# Shaping a minibinder against an ArpU family regulator

Our starting design was a helical minibinder of 65 residues, lying against an ArpU family transcriptional regulator from Lactobacillales.

The target: MMALFPEIDKDKTKKRVRELLSCYRTMVRIADEECIPKVTATYSFELKSFTGTVSRATENAVVRKVTAENELKKICAAMNKLNAYDRQLIHDKYMDNRELTDTAIYLNYNLSSSSFYRELDKSMIKFAEAYENGRLLIEK

The starting binder: MDWSKVWYKYSSEELEKIIKEEVKEKFGGDYNKFIEFLKSEWRKRPSSGILQLIFLTIDYAEKNQ

Folding the sequences together gives this model.
């Protein structure tokens, strides 16, 4: 392996992926569809309602919405680098509005529990490689 | 087409082609109109699949401007 691709700590990397993706549904609720940007606007949620005097609660709400929207954009970009199967696994576990149990998910795939977790683990490592040019990867 | 299922049925290359053709054929080449259509669909029946298509379409539109 070239020096640019050091050995990865898969367990720590998966933990970081899990921590991020566990927040996905919360980020969607904070961002909601009105916060999702249009093509020509890179900061359509910022400062448009800003006056010279703004409450701390109003500033915090704006920052939370922009932060959630930016993070969702990064997650989407990473997911779109994955093949359809990996996207479907991660989606069903972390993103699906139904919030199915793991048992319900792997039964829908006709997989054993062990096969499901093995396949999901592989998909999460690929996600970590794809997210922000490997930003989630942890070296040994 | 059931847009809630498109995002994870197809490869990224196939998704780009599908979105470009839909925008061209039904939205006059206007990606913002397609994005608003997807937002309307999401309001009717929220799904992550549609939300991901919205962000993906934004990325494609920005690349093709």
């Amino acid at each position: 392996m070239m020096a640019l691709f050091p050995e990865i700590d898969k367990d720590k990397t998966k933990k970081r992926v899990r921590e991020l993706l566990s927040c996905y549904r919360t980020m969607v609720r904070i961002a909601d569809e009105e916060c999702i940007p249009k093509v020509t606007a890179t900061y359509s949620f910022e400062l448009k309602s800003f006056t010279g005097t703004v409450s701390r609660a109003t500033e915090n709400a704006v920052v939370r919405k922009v932060t959630a929207e930016n993070e969702l954009k990064k997650i989407c970009a990473a997911m779109n680098k994955l093949n359809a199967y990996d996207r479907q696994l991660i989606h069903d576990k972390y993103m699906d509005n139904r919030e199915l149990t793991d048992t319900a998910i792997y039964l829908n795939y006709n997989l054993s529990s062990s096969s499901f977790y093995r396949e999901l683990d592989k998909s999460m490592i690929k996600f970590a490689e794809a997210y922000e040019n490997g930003r989630l990867l942890i070296e040994k | 087409m059931d847009w809630s299922k498109v995002w994870y049925k197809y490869s990224s290359e196939e998704l780009e082609k599908i979105i470009k053709e839909e925008v061209k054929e039904k939205f006059g080449g206007d990606y913002n109109k397609f994005i608003e259509f997807l937002k309307s669909e999401w309001r009717k029946r929220p799904s992550s699949g549609i939300l991901q298509l919205i962000f993906l379409t934004i990325d494609y539109a920005e690349k093709n401007q």

Everything you will see here, structures and changes in binding alike, was computed rather than measured.

In the binder's first helix, Trp7 rested on the target's Met79, Arg87 and His91. Its fourth helix brought Ser48 and Gln52 to the target's Tyr24, and Phe55 to the target's Pro37, Leu72, Lys73 and Cys76. Its third helix met the target loop running from Ile36 to Val39. Each mutant was built on the best design so far, which I'll call the reference, and compared with it.

## 1. Binder positions 10 and 52

With leucine in place of Tyr10 and alanine in place of Gln52, the mutant looked like a better binder in the prediction. Leu10 kept the backbone hydrogen bond to the target's Arg87. Ala52 gave up glutamine's hydrogen bond to the target's Tyr24 but still touched Cys76. A small side chain may have let the helix settle more comfortably, though the credit can't be divided between the swaps. Both went into the reference.

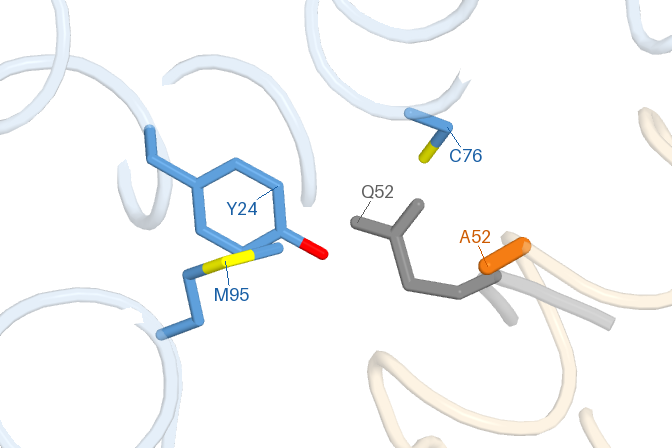
Alanine in place of Gln52 near the target's Tyr24, Cys76 and Met95, with the old side chain gray, the new one orange and target residues blue. In every panel, a dashed line is a polar contact in that particular model; the discussion ignores those that don't recur across predictions.

## 2. Binder positions 39 and 55

Given methionine in place of Lys39 and threonine in place of Phe55, the binder was predicted to engage far less well. No reliable pose emerged. Lys39 had contacted the target's Ile36, while Phe55 had covered the patch around Cys76. Threonine was probably too short to replace that ring, although either swap could have contributed.

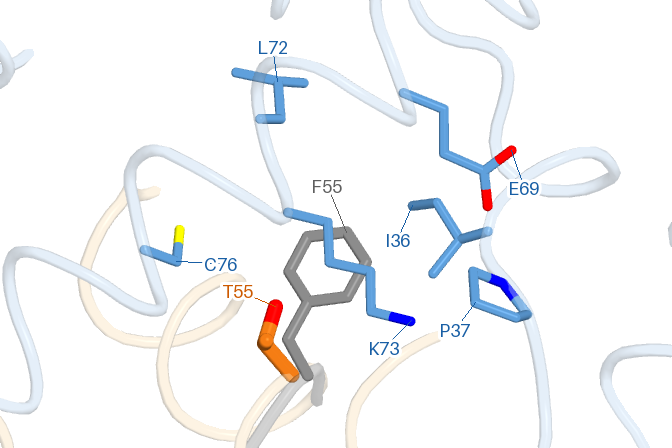
Threonine in place of Phe55, laid onto the earlier pose, with the target's Pro37, Leu72, Lys73 and Cys76.

## 3. Binder positions 35 and 55

After arginine in place of Ile35 and tyrosine in place of Phe55, predicted binding was worse than the reference's. The placement was again uncertain. Ile35 had only grazed the target's Pro37 and Val39, so a charge there might have disturbed the binder's own packing. Tyrosine added a hydroxyl to the ring, and this pair couldn't tell us which change mattered.

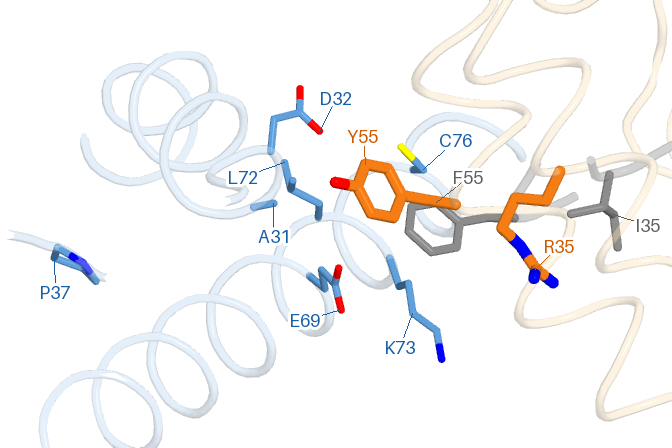
Tyrosine in place of Phe55 and arginine in place of Ile35, near the target's Asp32, Pro37, Lys73 and Cys76.

## 4. Binder positions 15 and 32

The computed effect of tyrosine in place of Leu15 and glutamine in place of Asn32 was a reduction in binding. Position 15 lost its faint contact with the target's Arg87. Asn32 had hydrogen-bonded to the backbone of the target's Val39, whereas Gln32 only brushed that loop. The longer amide may have overshot its partner.

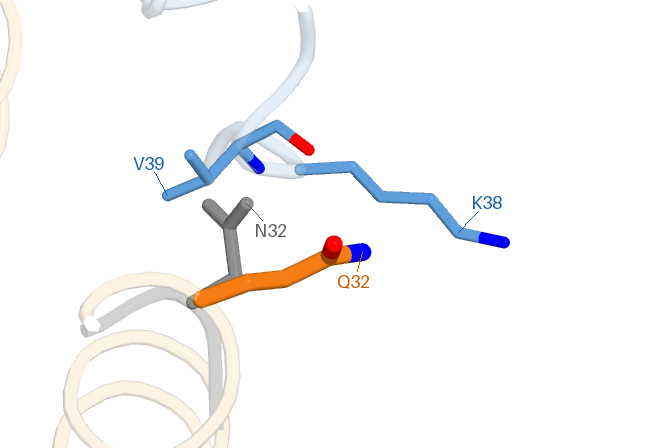
Glutamine in place of Asn32, beside the target's Lys38 and Val39.

## 5. Binder positions 7 and 46

The mutant with valine in place of Trp7 and asparagine in place of Pro46 looked, in the model, like a far worse binder. It found no dependable pose. Trp7 had spanned the target's Met79, Arg87, His91 and Met95 and hydrogen-bonded to Asn80, a reach valine lacks. Losing Pro46, whose backbone bonded to the target's Asn97, may also have loosened a binder loop.

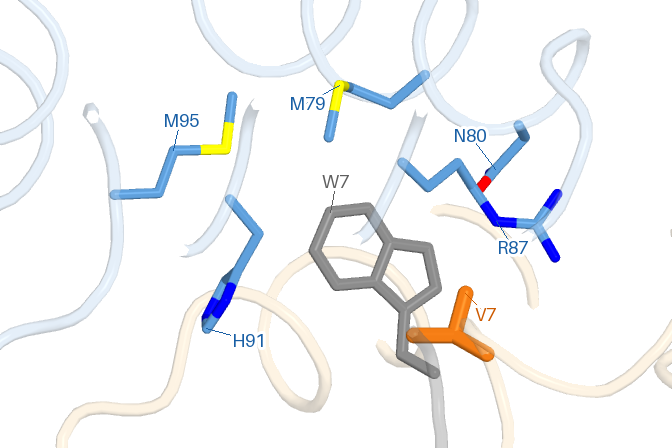
Valine in place of Trp7, with the target's Met79, Asn80, Arg87, His91 and Met95.

## 6. Binder positions 8 and 52

With arginine in place of Tyr8 and lysine in place of Ala52, engagement was expected to be severely impaired. The complex couldn't be modelled with confidence. Tyr8 had lain against the target's Gln88 and His91, and Ala52 against Cys76. Arginine near the target's Arg87 risked repulsion, and lysine risked burying a charge; either might explain the loss.

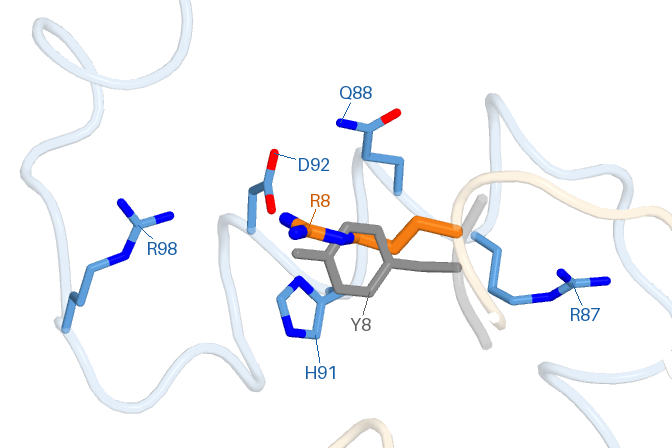
Arginine in place of Tyr8, laid onto the earlier pose, with the target's Arg87, Gln88 and His91.

## 7. Binder positions 11 and 48

Modelled binding after aspartate in place of Ser11 and proline in place of Ser48 was better than the reference's. Ser11 had hardly reached the target's Arg87, but Asp11 hydrogen-bonded to the backbone of its Ala84. Pro48 traded serine's hydrogen bonds for packing against the target's Tyr24, His91 and Met95. Proline often suits the start of a helix, so it may also have steadied the binder. Both swaps were carried forward.

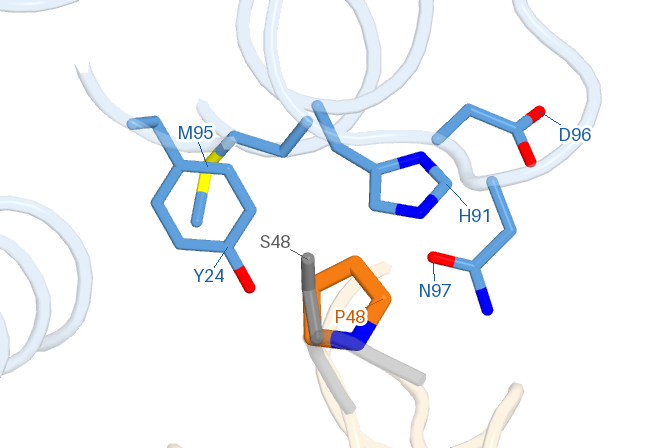
Proline in place of Ser48, among the target's Tyr24, His91 and Met95.

## 8. Binder positions 7 and 35

The predicted effect of glutamine in place of Trp7 and glutamate in place of Ile35 was a large drop in binding. No convincing pose remained. Glutamine could offer hydrogen bonds, but no flat face for the target's Met79 and Arg87. Glu35 also put a charge where isoleucine had skimmed the target's Val39, so the blame stayed undivided.

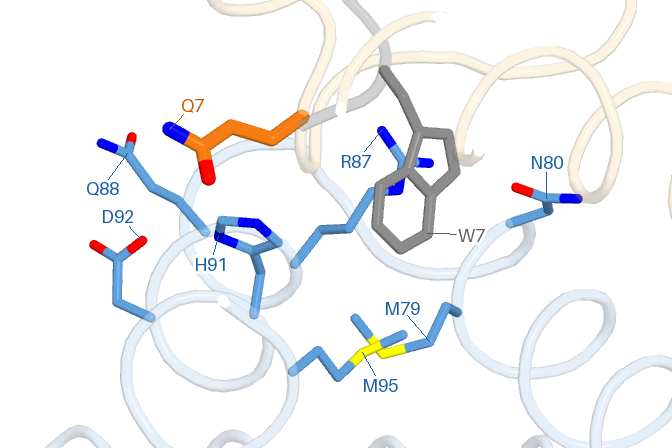
Glutamine in place of Trp7, laid onto the earlier pose, with the target's Met79, Asn80, Arg87 and His91.

## 9. Binder position 52

With just isoleucine in place of Ala52, the mutant was predicted to be a far worse binder. The model couldn't place it reliably. Alanine had sat against the target's Cys76, and I read this as crowding. The original glutamine was long, but unlike isoleucine it didn't branch next to the backbone.

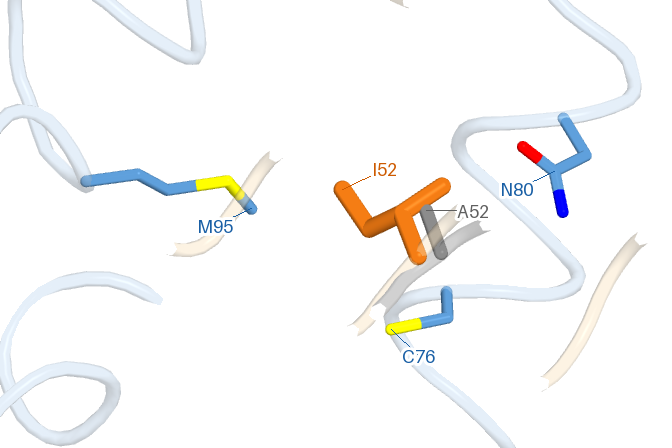
Isoleucine in place of Ala52, near the target's Cys76, Asn80 and Met95.

## 10. Binder position 48

When the binder took on valine in place of Pro48, its predicted engagement was impaired. Val48 still touched the target's Tyr24 and Met95, and gained a backbone hydrogen bond to Tyr24. But it lost His91, and the binder's Trp7 lost the target's Met95. Proline's compact ring apparently fitted this corner better.

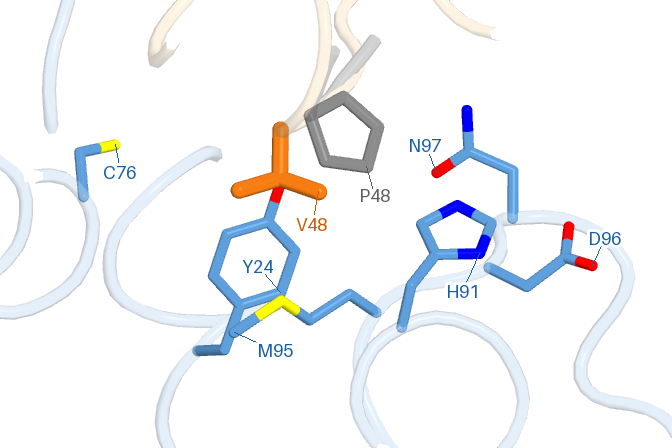
Valine in place of Pro48, with the target's Tyr24, His91 and Met95.

## 11. Binder position 52

Computed binding after valine in place of Ala52 was far worse than the reference's. Here too the pose was unreliable. Valine is smaller than isoleucine but branches at the same carbon, which supported the idea of little room beside the target's Cys76.

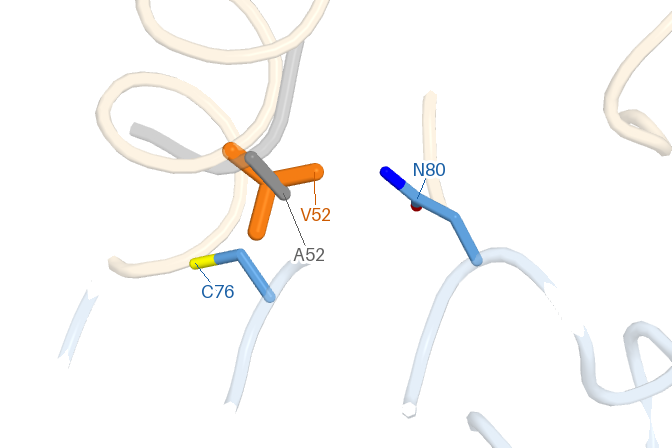
Valine in place of Ala52, beside the target's Cys76 and Asn80.

## 12. Binder position 55

The effect of leucine in place of Phe55 was a predicted weakening. Leucine held on to the target's Lys73 and Cys76 and picked up Ala77, but lost Pro37. The binder's Trp7 and Pro48 also shed contacts. Being hydrophobic seemed insufficient without the ring's breadth.

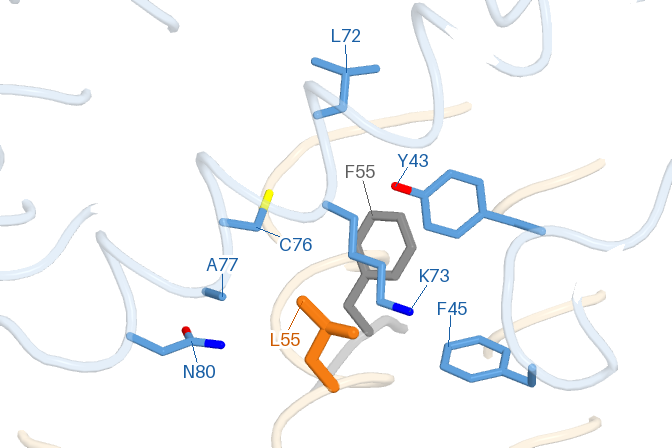
Leucine in place of Phe55, with the target's Leu72, Lys73, Cys76 and Ala77.

## 13. Binder position 55

The mutant with glutamate in place of Phe55 looked far worse in predicted binding. Glu55 touched the target's Lys73 but left Pro37 and Cys76. You might expect the opposite charges to help, yet no salt bridge appeared, and a carboxylate was probably a poor cover for this largely nonpolar patch.

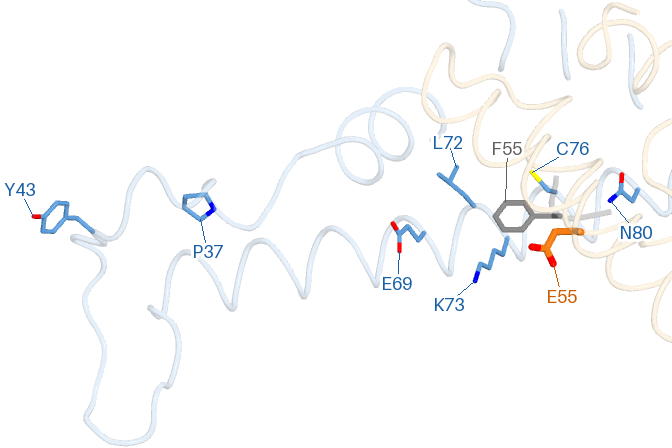
Glutamate in place of Phe55, with the target's Pro37, Lys73 and Cys76.

## 14. Binder positions 7 and 39

Given glutamate in place of Trp7 and methionine in place of Lys39, the binder's engagement was expected to suffer greatly. No trustworthy pose formed. A negative charge near the target's Arg87 apparently didn't make up for the missing ring. The methionine, replacing a lysine that lay on the target's Ile36, was never tested alone.

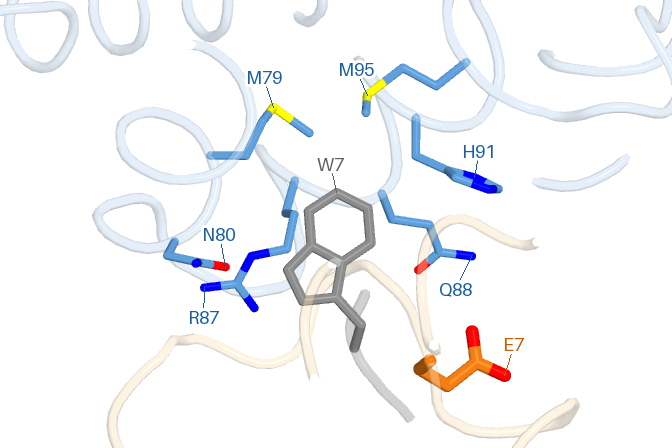
Glutamate in place of Trp7, laid onto the earlier pose, with the target's Met79, Asn80, Arg87 and His91.

## 15. Binder positions 12 and 36

After alanine in place of Ser12 and asparagine in place of Glu36, predicted binding was on par with the reference's. Ala12 lost serine's hydrogen bonds to the target's Asn80 and Arg87, while binder position 36 had no lasting contact either way. Those bonds were apparently worth little, perhaps because water could replace them. The reference stayed as it was.

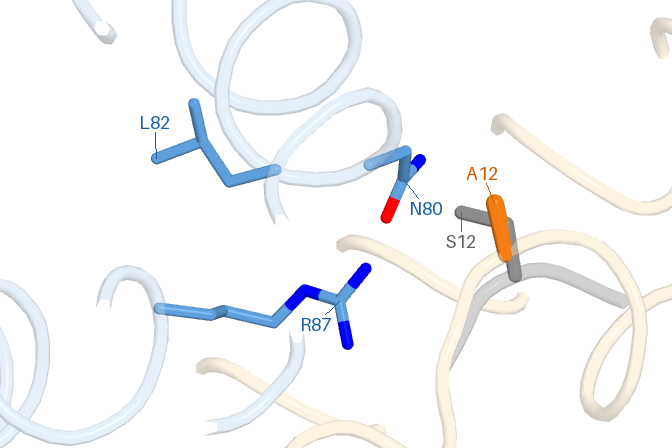
Alanine in place of Ser12, near the target's Asn80, Leu82 and Arg87.

## 16. Binder position 42

The modelled effect of tyrosine in place of Trp42 was an improvement in binding. Tryptophan had pressed on the target's Val28 and Cys35, whereas tyrosine only brushed Val28 and Asp32. The binder's Phe55 regained the target's Leu72, but its Leu51 lost contacts, so the contacts offered no clear explanation. Tyr42 joined the reference.

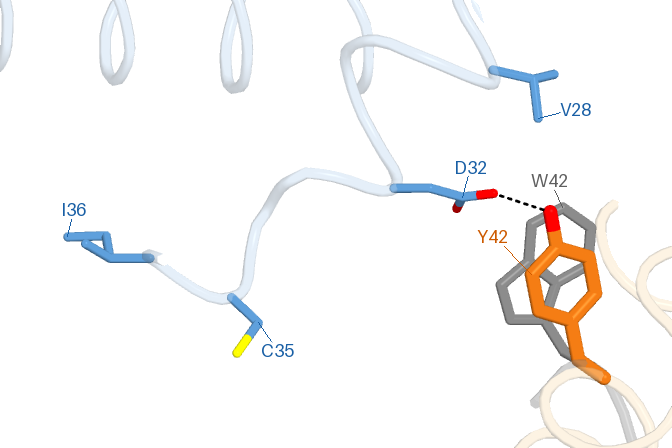
Tyrosine in place of Trp42, with the target's Val28, Asp32, Cys35 and Ile36.

## 17. Binder positions 10 and 42

With lysine in place of Leu10 and phenylalanine in place of Tyr42, the mutant looked like a far worse binder in the prediction. The contacts didn't show why: Lys10 kept the backbone bond to the target's Arg87, and Phe42 still grazed its Val28 and Asp32. The new charge or the missing hydroxyl might have been responsible.

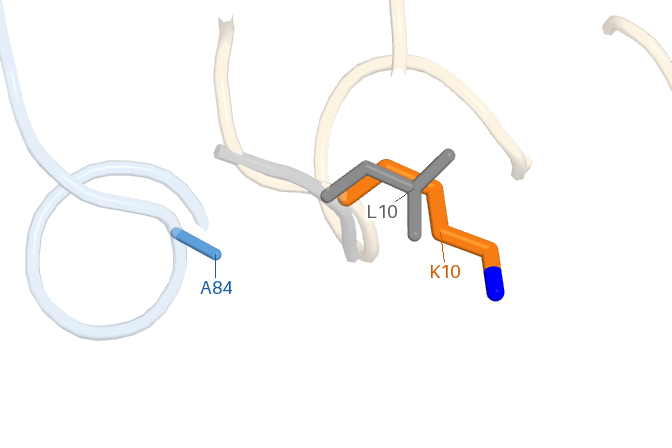
Lysine in place of Leu10, near the target's Ala84.

## 18. Binder positions 7 and 55

When the binder took on tyrosine in place of both Trp7 and Phe55, its predicted engagement was enhanced. The pose shifted. Tyr7 lost the target's Met95 but kept Arg87 and added hydrogen bonds to the backbone of Met79 and Asn80. Tyr55 lay on the target's Pro37, Lys73 and Cys76 and bonded to the backbone of Cys35. Each ring seemed to combine packing with a polar anchor, though neither swap was isolated. Tyr55 had fared worse alongside Arg35, which points to that arginine or to the different background. Both tyrosines were kept.

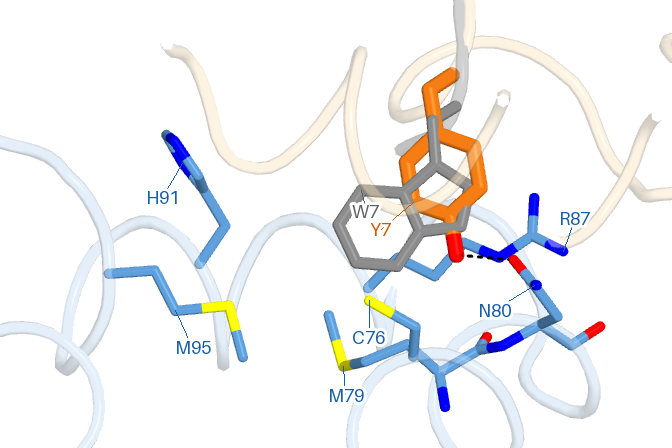
Tyrosine in place of Trp7, with the target's Met79, Asn80, Arg87, His91 and Met95.

## What the predictions favored

That last mutant was the best overall, predicted to bind far better than the start and with a confidently modelled interface. It carried Tyr7, Leu10, Asp11, Tyr42, Pro48, Ala52 and Tyr55.

The final binder: MDWSKVYYKLDSEELEKIIKEEVKEKFGGDYNKFIEFLKSEYRKRPSPGILALIYLTIDYAEKNQ

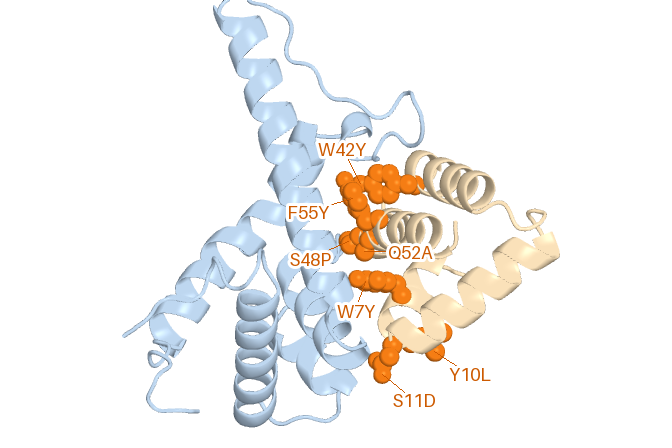
The whole final complex, with the target pale blue, the binder pale orange and side chains that differ from the start as orange spheres.

The predictions favored aromatic rings at binder positions 7 and 55, one against the target's Asn80 and Arg87, the other across its Pro37, Lys73 and Cys76. Tyrosines, able to hydrogen-bond to the target's backbone, made the best pairing. Between them, the models preferred proline at binder position 48, against the target's Tyr24, His91 and Met95, and a small alanine at 52, against its Cys76. Tyrosine beat tryptophan at binder position 42, while Leu10 and Asp11 earned their places only as halves of pairs.

The predictions argued against early-branching side chains at position 52, and against trading either main ring for something smaller or charged. They also disfavored, though only in paired swaps, positive charges at binder positions 8, 10 and 52 and either charge at 35.